The starting design is a 68-residue minibinder that lays two helices against glutamyl-tRNA synthetase from Mycobacterium tuberculosis.

The target sequence, which may be a single domain of the enzyme: MQTRIVVLGDAWELLKFFNDDQYVIDPKAAAKELGPDGAAVLDAALAALTSVTDWTAPLIEAALKDALIEGLALKPRKAFSPIRVAATGTTVSPPLFESLELLGRDRSMQRLRAARQLVGHA

The starting binder: SELLRRVFELVMRFLAEEAARYLERKRRAAAARGMTRRDREDLAREREIYAKDFGETTERFNAALRRQ

On the binder's first helix, Val7, Leu10, Val11, Phe14 and Leu15 cover a largely nonpolar target surface that includes Leu14, Phe18, Pro94, Pro95 and Leu102. Binder Arg6 and Arg13 form salt bridges with target Glu101 and Glu98, respectively. From the second helix, Tyr50, Asp53 and Thr57 hydrogen-bond to the target backbone between Ile5 and Leu8. All structures and outcomes here are computed predictions, untested by experiment. Each mutant is built on and compared with the template, the best design so far, and every replacement is in the binder.

Arg6Val + Val11Ile ranks far worse than the starting design. The mutant has no reliable placement on the target, so only the old contacts offer clues. Valine cannot keep the salt bridge to target Glu101, and isoleucine may crowd the spot where Val11 meets target Ala11, Leu14 and Leu15. Either could be responsible.

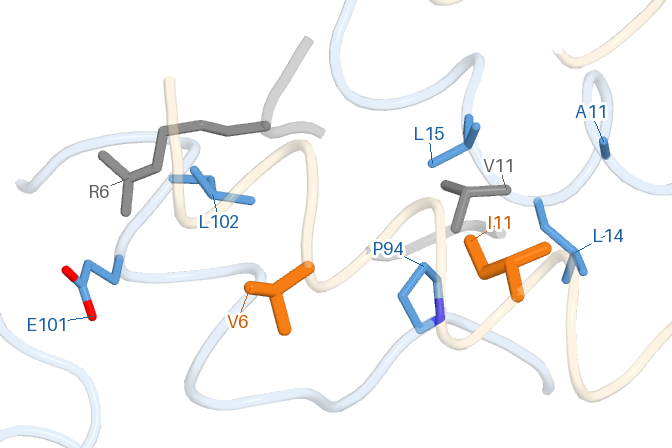
Arg6Val and Val11Ile near target Ala11, Leu14, Leu15, Glu101 and Leu102, with old side chains gray, new ones orange and target residues blue. The close-ups each come from a single predicted structure, whose polar contacts are dashed; the description keeps to bonds found in a majority of the models.

With Arg13Met + Tyr50Asn, predicted affinity is much lower, and the binding position is again uncertain. Methionine lacks the charge that pairs with target Glu98. Asparagine is probably too short to replace a tyrosine that both covers target Ile5 and Val7 and hydrogen-bonds to the Ile5 backbone.

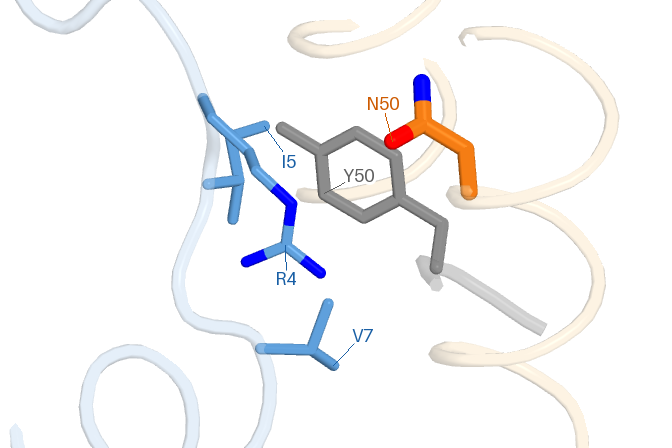
Tyr50Asn beside target Arg4, Ile5 and Val7.

Asp53Trp ranks worse. The aspartate hydrogen-bonds to the backbone of target Val7 and Leu8, where a bulky indole may be hard to accommodate, though no dependable structure shows where it goes.

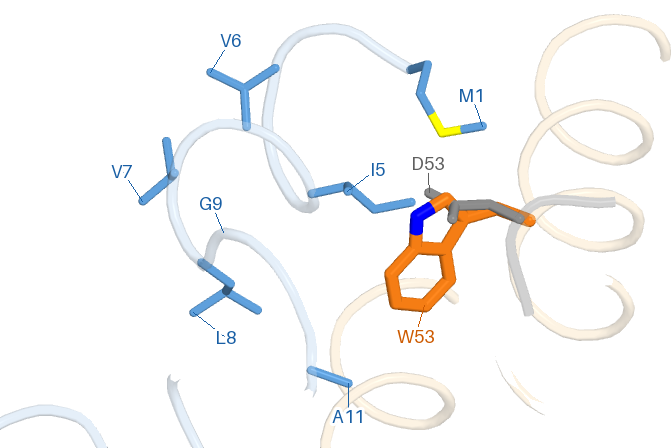
Asp53Trp along the target stretch from Ile5 to Gly9.

Arg13Tyr leaves predicted affinity about the same, and the template stays. The salt bridge to target Glu98 gives way to contact with target Pro95, while binder Asp53 loses its hydrogen bond to target Leu8. Aromatic rings often sit well against proline, which may offset the losses.

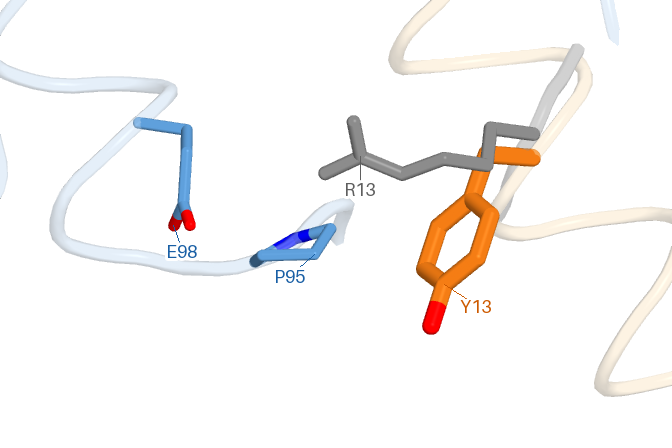
Arg13Tyr with target Pro95 and Glu98.

Leu3Tyr + Ala64His ranks better and becomes the template. Where leucine only grazes target Leu102, tyrosine rests against it, and histidine reaches target Trp12 from a position that had no steady contact. Both rings appear to extend the interface, but their contributions cannot be separated here.

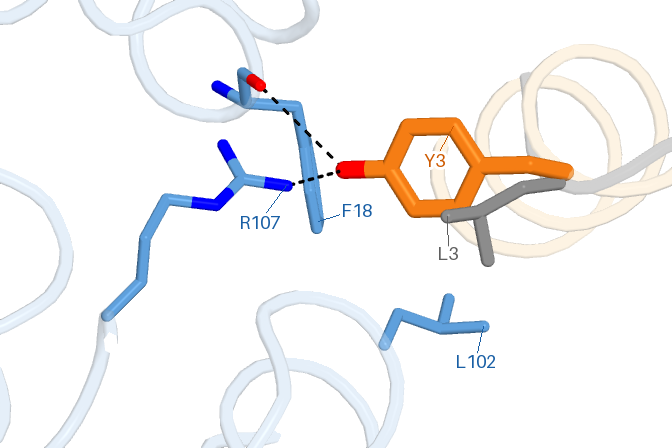
Leu3Tyr near target Phe18, Leu102 and Arg107.

Predicted affinity is far lower for Val7Asn + Tyr50Phe, which yields no trustworthy complex. Asparagine brings a polar amide to a site facing target Phe18 and Leu102. Phenylalanine keeps the ring at position 50 but lacks the hydroxyl for bonding to the target's Ile5 backbone. Both are plausible costs.

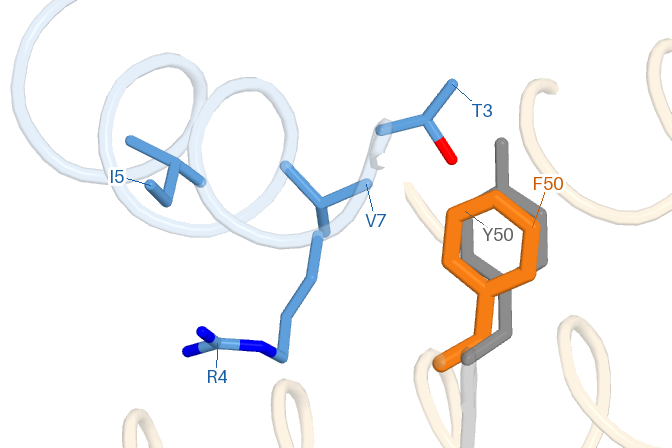
Tyr50Phe beside target Thr3, Arg4, Ile5 and Val7.

Val7Lys + Phe14Leu also ranks far worse, with its placement unresolved. Lysine would put a charge against the same nonpolar patch, and burying an unpaired charge is costly. Leucine probably covers less of target Leu14 and the loop from Val92 to Pro95 than the phenyl ring does.

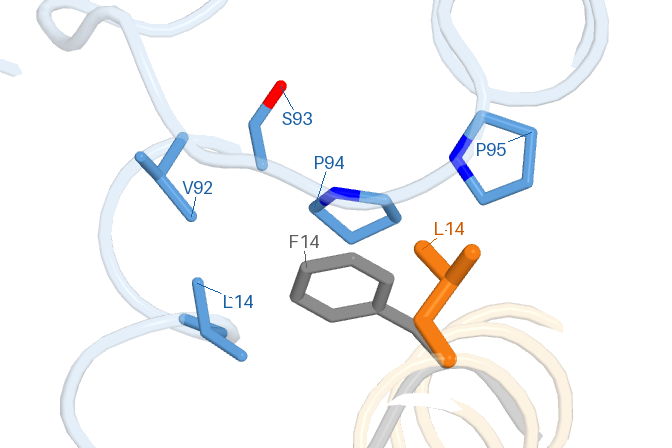
Phe14Leu, overlaid on the template's pose, with target Leu14 and Val92 to Pro95.

Thr57Val + Arg60Gln ranks about level with the template and is not kept. Valine gives up threonine's hydrogen bond to the target's Leu8 backbone but adds contact with target Ala11. Position 60 shifts from target Leu8 to a hydrogen bond with Trp12. Elsewhere, binder Asp53 loses its backbone bonds and binder Glu46 gains a salt bridge to target Arg4, so gains and losses may cancel.

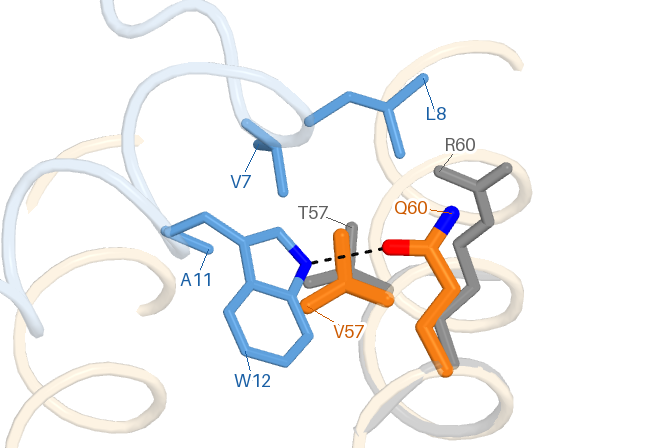
Thr57Val and Arg60Gln with target Val7, Leu8, Ala11 and Trp12.

For Tyr3Leu + Leu10Ile, predicted affinity is lower. The restored leucine still touches target Leu102, though with a smaller side chain. Isoleucine at position 10 keeps target Pro94, Glu98 and Leu102 but loses Pro95. The missing ring, or isoleucine's branching close to the backbone, could explain the drop.

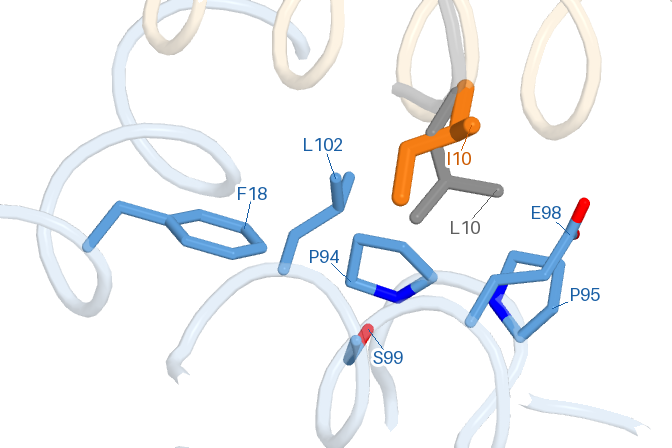
Leu10Ile among target Pro94, Pro95, Glu98 and Leu102.

Val7Met + Tyr22Asp makes little difference to the ranking and is set aside. Methionine keeps valine's contacts with target Phe18 and Leu102, suggesting that a flexible nonpolar chain is tolerated. Aspartate gives up tyrosine's contacts with target Thr3 and Arg4 and merely brushes Gln2, so this edge may contribute little, unless methionine compensates.

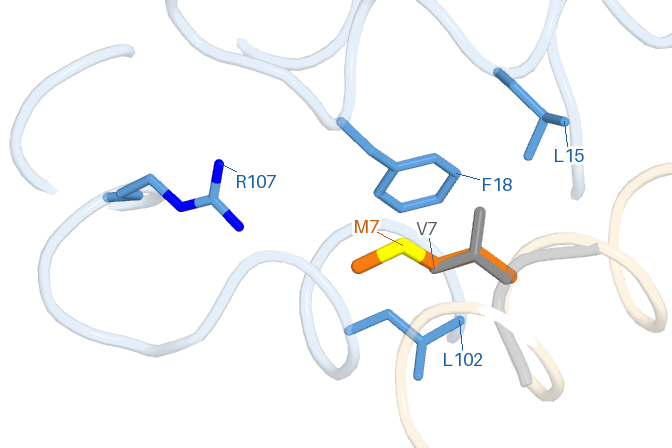
Val7Met near target Leu15, Phe18 and Leu102.

Val7Ala gives higher predicted affinity and is carried forward. Alanine keeps contact with target Phe18, although both it and binder Leu10 are now clear of target Leu102. Meanwhile binder Tyr3 settles against target Phe18, and binder Phe8 against target Leu15. The smaller side chain seems to let its neighbors seat better, a reminder to look beyond the replaced residue.

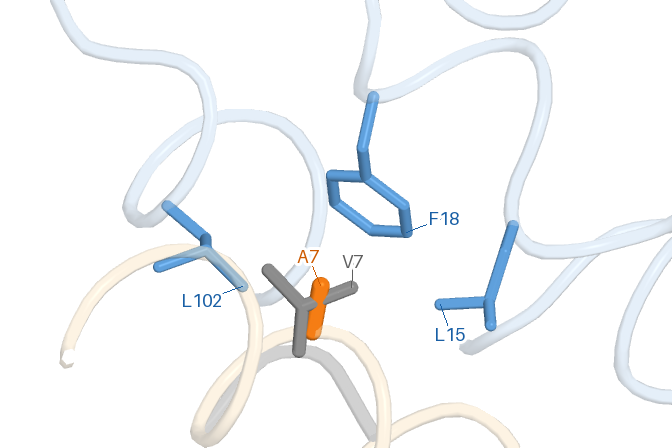
Val7Ala facing target Leu15, Phe18 and Leu102.

On this new template, Arg60Gln alone ranks about the same and is not adopted. Glutamine keeps contact with target Leu8 and hydrogen-bonds to target Trp12, which binder Phe61 now touches too. Added contacts need not help, perhaps because an exposed hydrogen bond only replaces one with water.

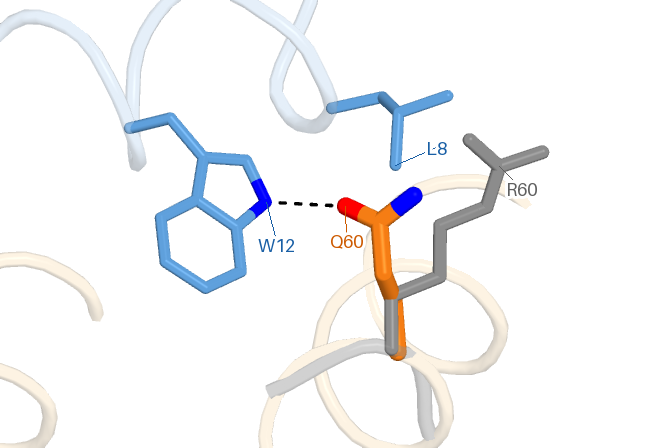
Arg60Gln with target Leu8 and Trp12.

Leu10Met + Thr57Phe ranks worse. Methionine gains target Phe18, Ser99 and Leu102 but loses Pro95. Phenylalanine reaches target Ala11, Trp12 and Leu15 while giving up target Val7 and the Leu8 backbone bond. Binder Phe8, Met12 and Leu15 also lose contacts, which suggests that the new side chains disturb the surrounding fit.

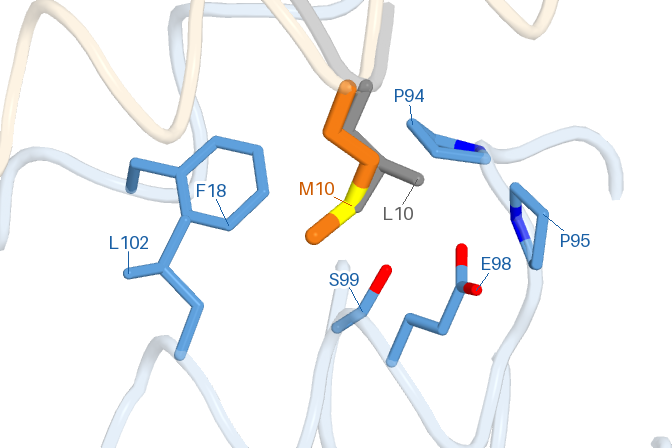
Leu10Met amid target Phe18, Pro94, Pro95, Ser99 and Leu102.

Predicted affinity is much lower with Leu15Phe + Thr57Leu. Both positions lose touch with target Val7, as do binder Met12 and Tyr50, and the hydrogen bond from position 57 to target Leu8 disappears. The larger side chains may prop the binder away from a residue that both helices normally enclose.

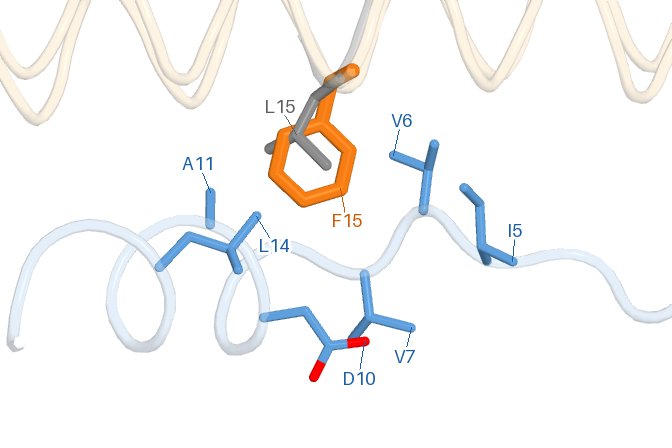
Leu15Phe near target Val7, Asp10, Ala11 and Leu14.

Tyr3Phe + Leu15Glu likewise ranks far worse. Phenylalanine still lies against target Phe18 and Leu102 but loses tyrosine's hydrogen bonds to the Phe18 backbone and target Arg107. Glutamate leaves target Val7, Asp10 and Ala11 for Val6 and Gly9, keeping Leu14. An acid probably suits this mostly nonpolar site beside Asp10 poorly, though the lost hydroxyl may share the blame.

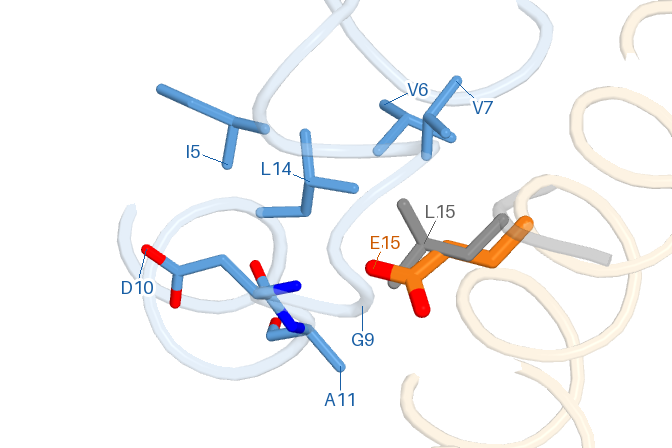
Leu15Glu with target Val6, Val7, Gly9, Asp10 and Leu14.

Asp53Tyr leaves the ranking essentially unchanged, so aspartate stays. Tyrosine exchanges the backbone bonds at target Val7 and Leu8 for one at Ala11 and leans on target Ile5, while nearby contacts rearrange. Bulk alone therefore seems not to explain the earlier tryptophan result; the substitute hydrogen bond may be what sets tyrosine apart.

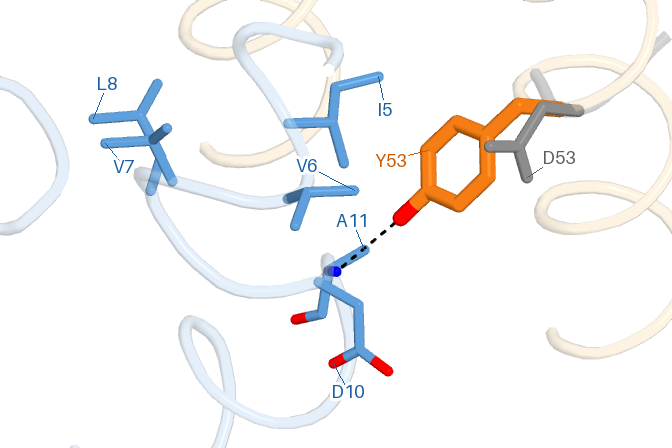
Asp53Tyr beside target Ile5, Val7, Leu8 and Ala11.

The Phe14Ile + Glu56Leu mutant has far lower predicted affinity. Phenylalanine spans target Leu14, Ser93, Pro94 and Pro95, whereas isoleucine reaches only Pro95. Position 56 hardly meets target Leu8 before or after, so the lost ring is the likelier cause.

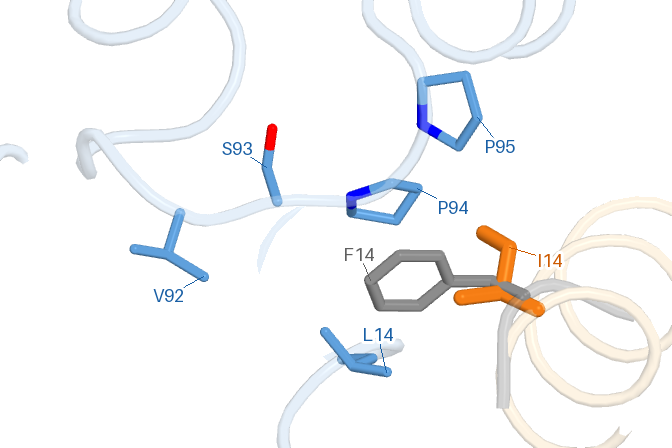
Phe14Ile facing target Leu14 and the loop from Val92 to Pro95.

Tyr3Arg + Phe14Lys ranks far worse too. Arginine loses tyrosine's hydrogen bonds and its contact with target Phe18, and sets a positive charge near target Arg107. Lysine retains target Leu14 and Ser93 but neither proline. Charge repulsion and an uncovered loop may both count against it.

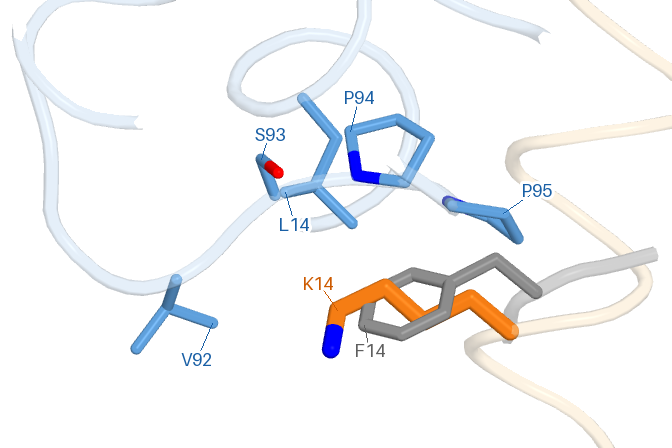
Phe14Lys with target Leu14, Ser93, Pro94 and Pro95.

With Glu18Lys + Thr58Arg, predicted affinity is higher, and the pair is kept. Lysine touches target Ile5 just as glutamate does, and position 58 has no steady target contact in either form. Binder Leu15 gains contact with target Ile5, but the contacts do not clearly explain the improvement.

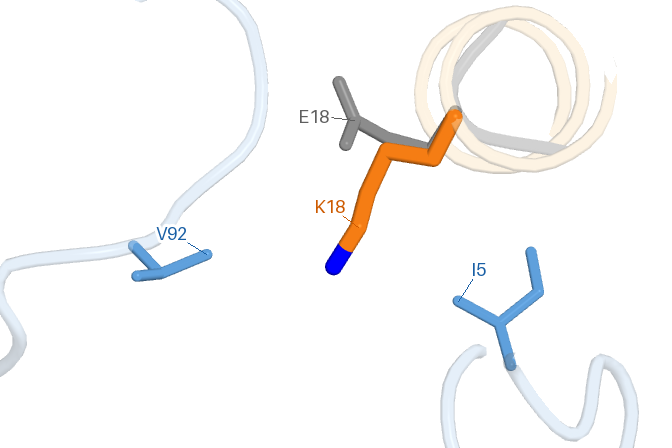
Glu18Lys near target Ile5 and Val92.

That mutant is the best design overall. It carries Leu3Tyr + Val7Ala + Glu18Lys + Thr58Arg + Ala64His, ranks far better than the start, and has a confidently predicted interface.

Its sequence: SEYLRRAFELVMRFLAEKAARYLERKRRAAAARGMTRRDREDLAREREIYAKDFGETRERFNAHLRRQ

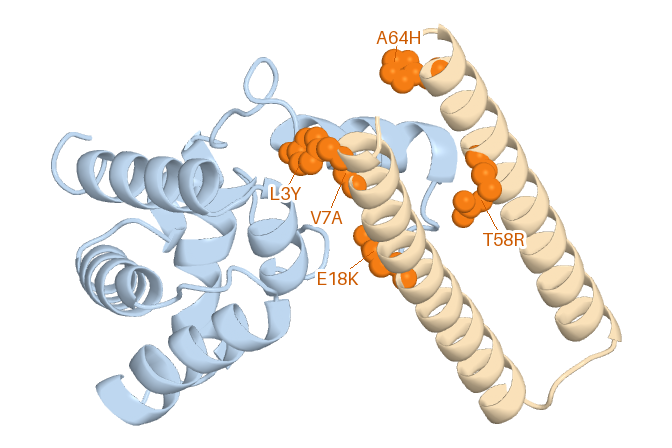
The whole final complex, with the target pale blue, the binder pale orange and side chains that differ from the start as orange spheres.

Against this target, the predictions favor a closely fitted nonpolar face on the binder's first helix: a phenyl ring at 14 and leucine at 10 over target Pro94 and Pro95, valine at 11 against target Ala11 and Leu14, and leucine at 15 against target Val7. A small alanine does best at position 7, near a tyrosine at 3 that can cover target Phe18 and hydrogen-bond to its backbone and to Arg107. Binder Arg6 supplies a charge partner for target Glu101.

On the second helix, they favor hydrogen bonds to the target backbone from Ile5 to Leu8, as made by Tyr50, Asp53 and Thr57, with His64 reaching target Trp12. Positive residues at 18 and 58 help as a pair for unclear reasons, while 13, 60 and possibly 22 tolerate change.

The predictions argue against polar or charged side chains at 7 and 15, losing the ring at 14, extra bulk at 11, 15 or 57, tryptophan at 53, and a positive charge beside target Arg107. Most of these cautions come from paired replacements, so they are firmer for each pair than for either member.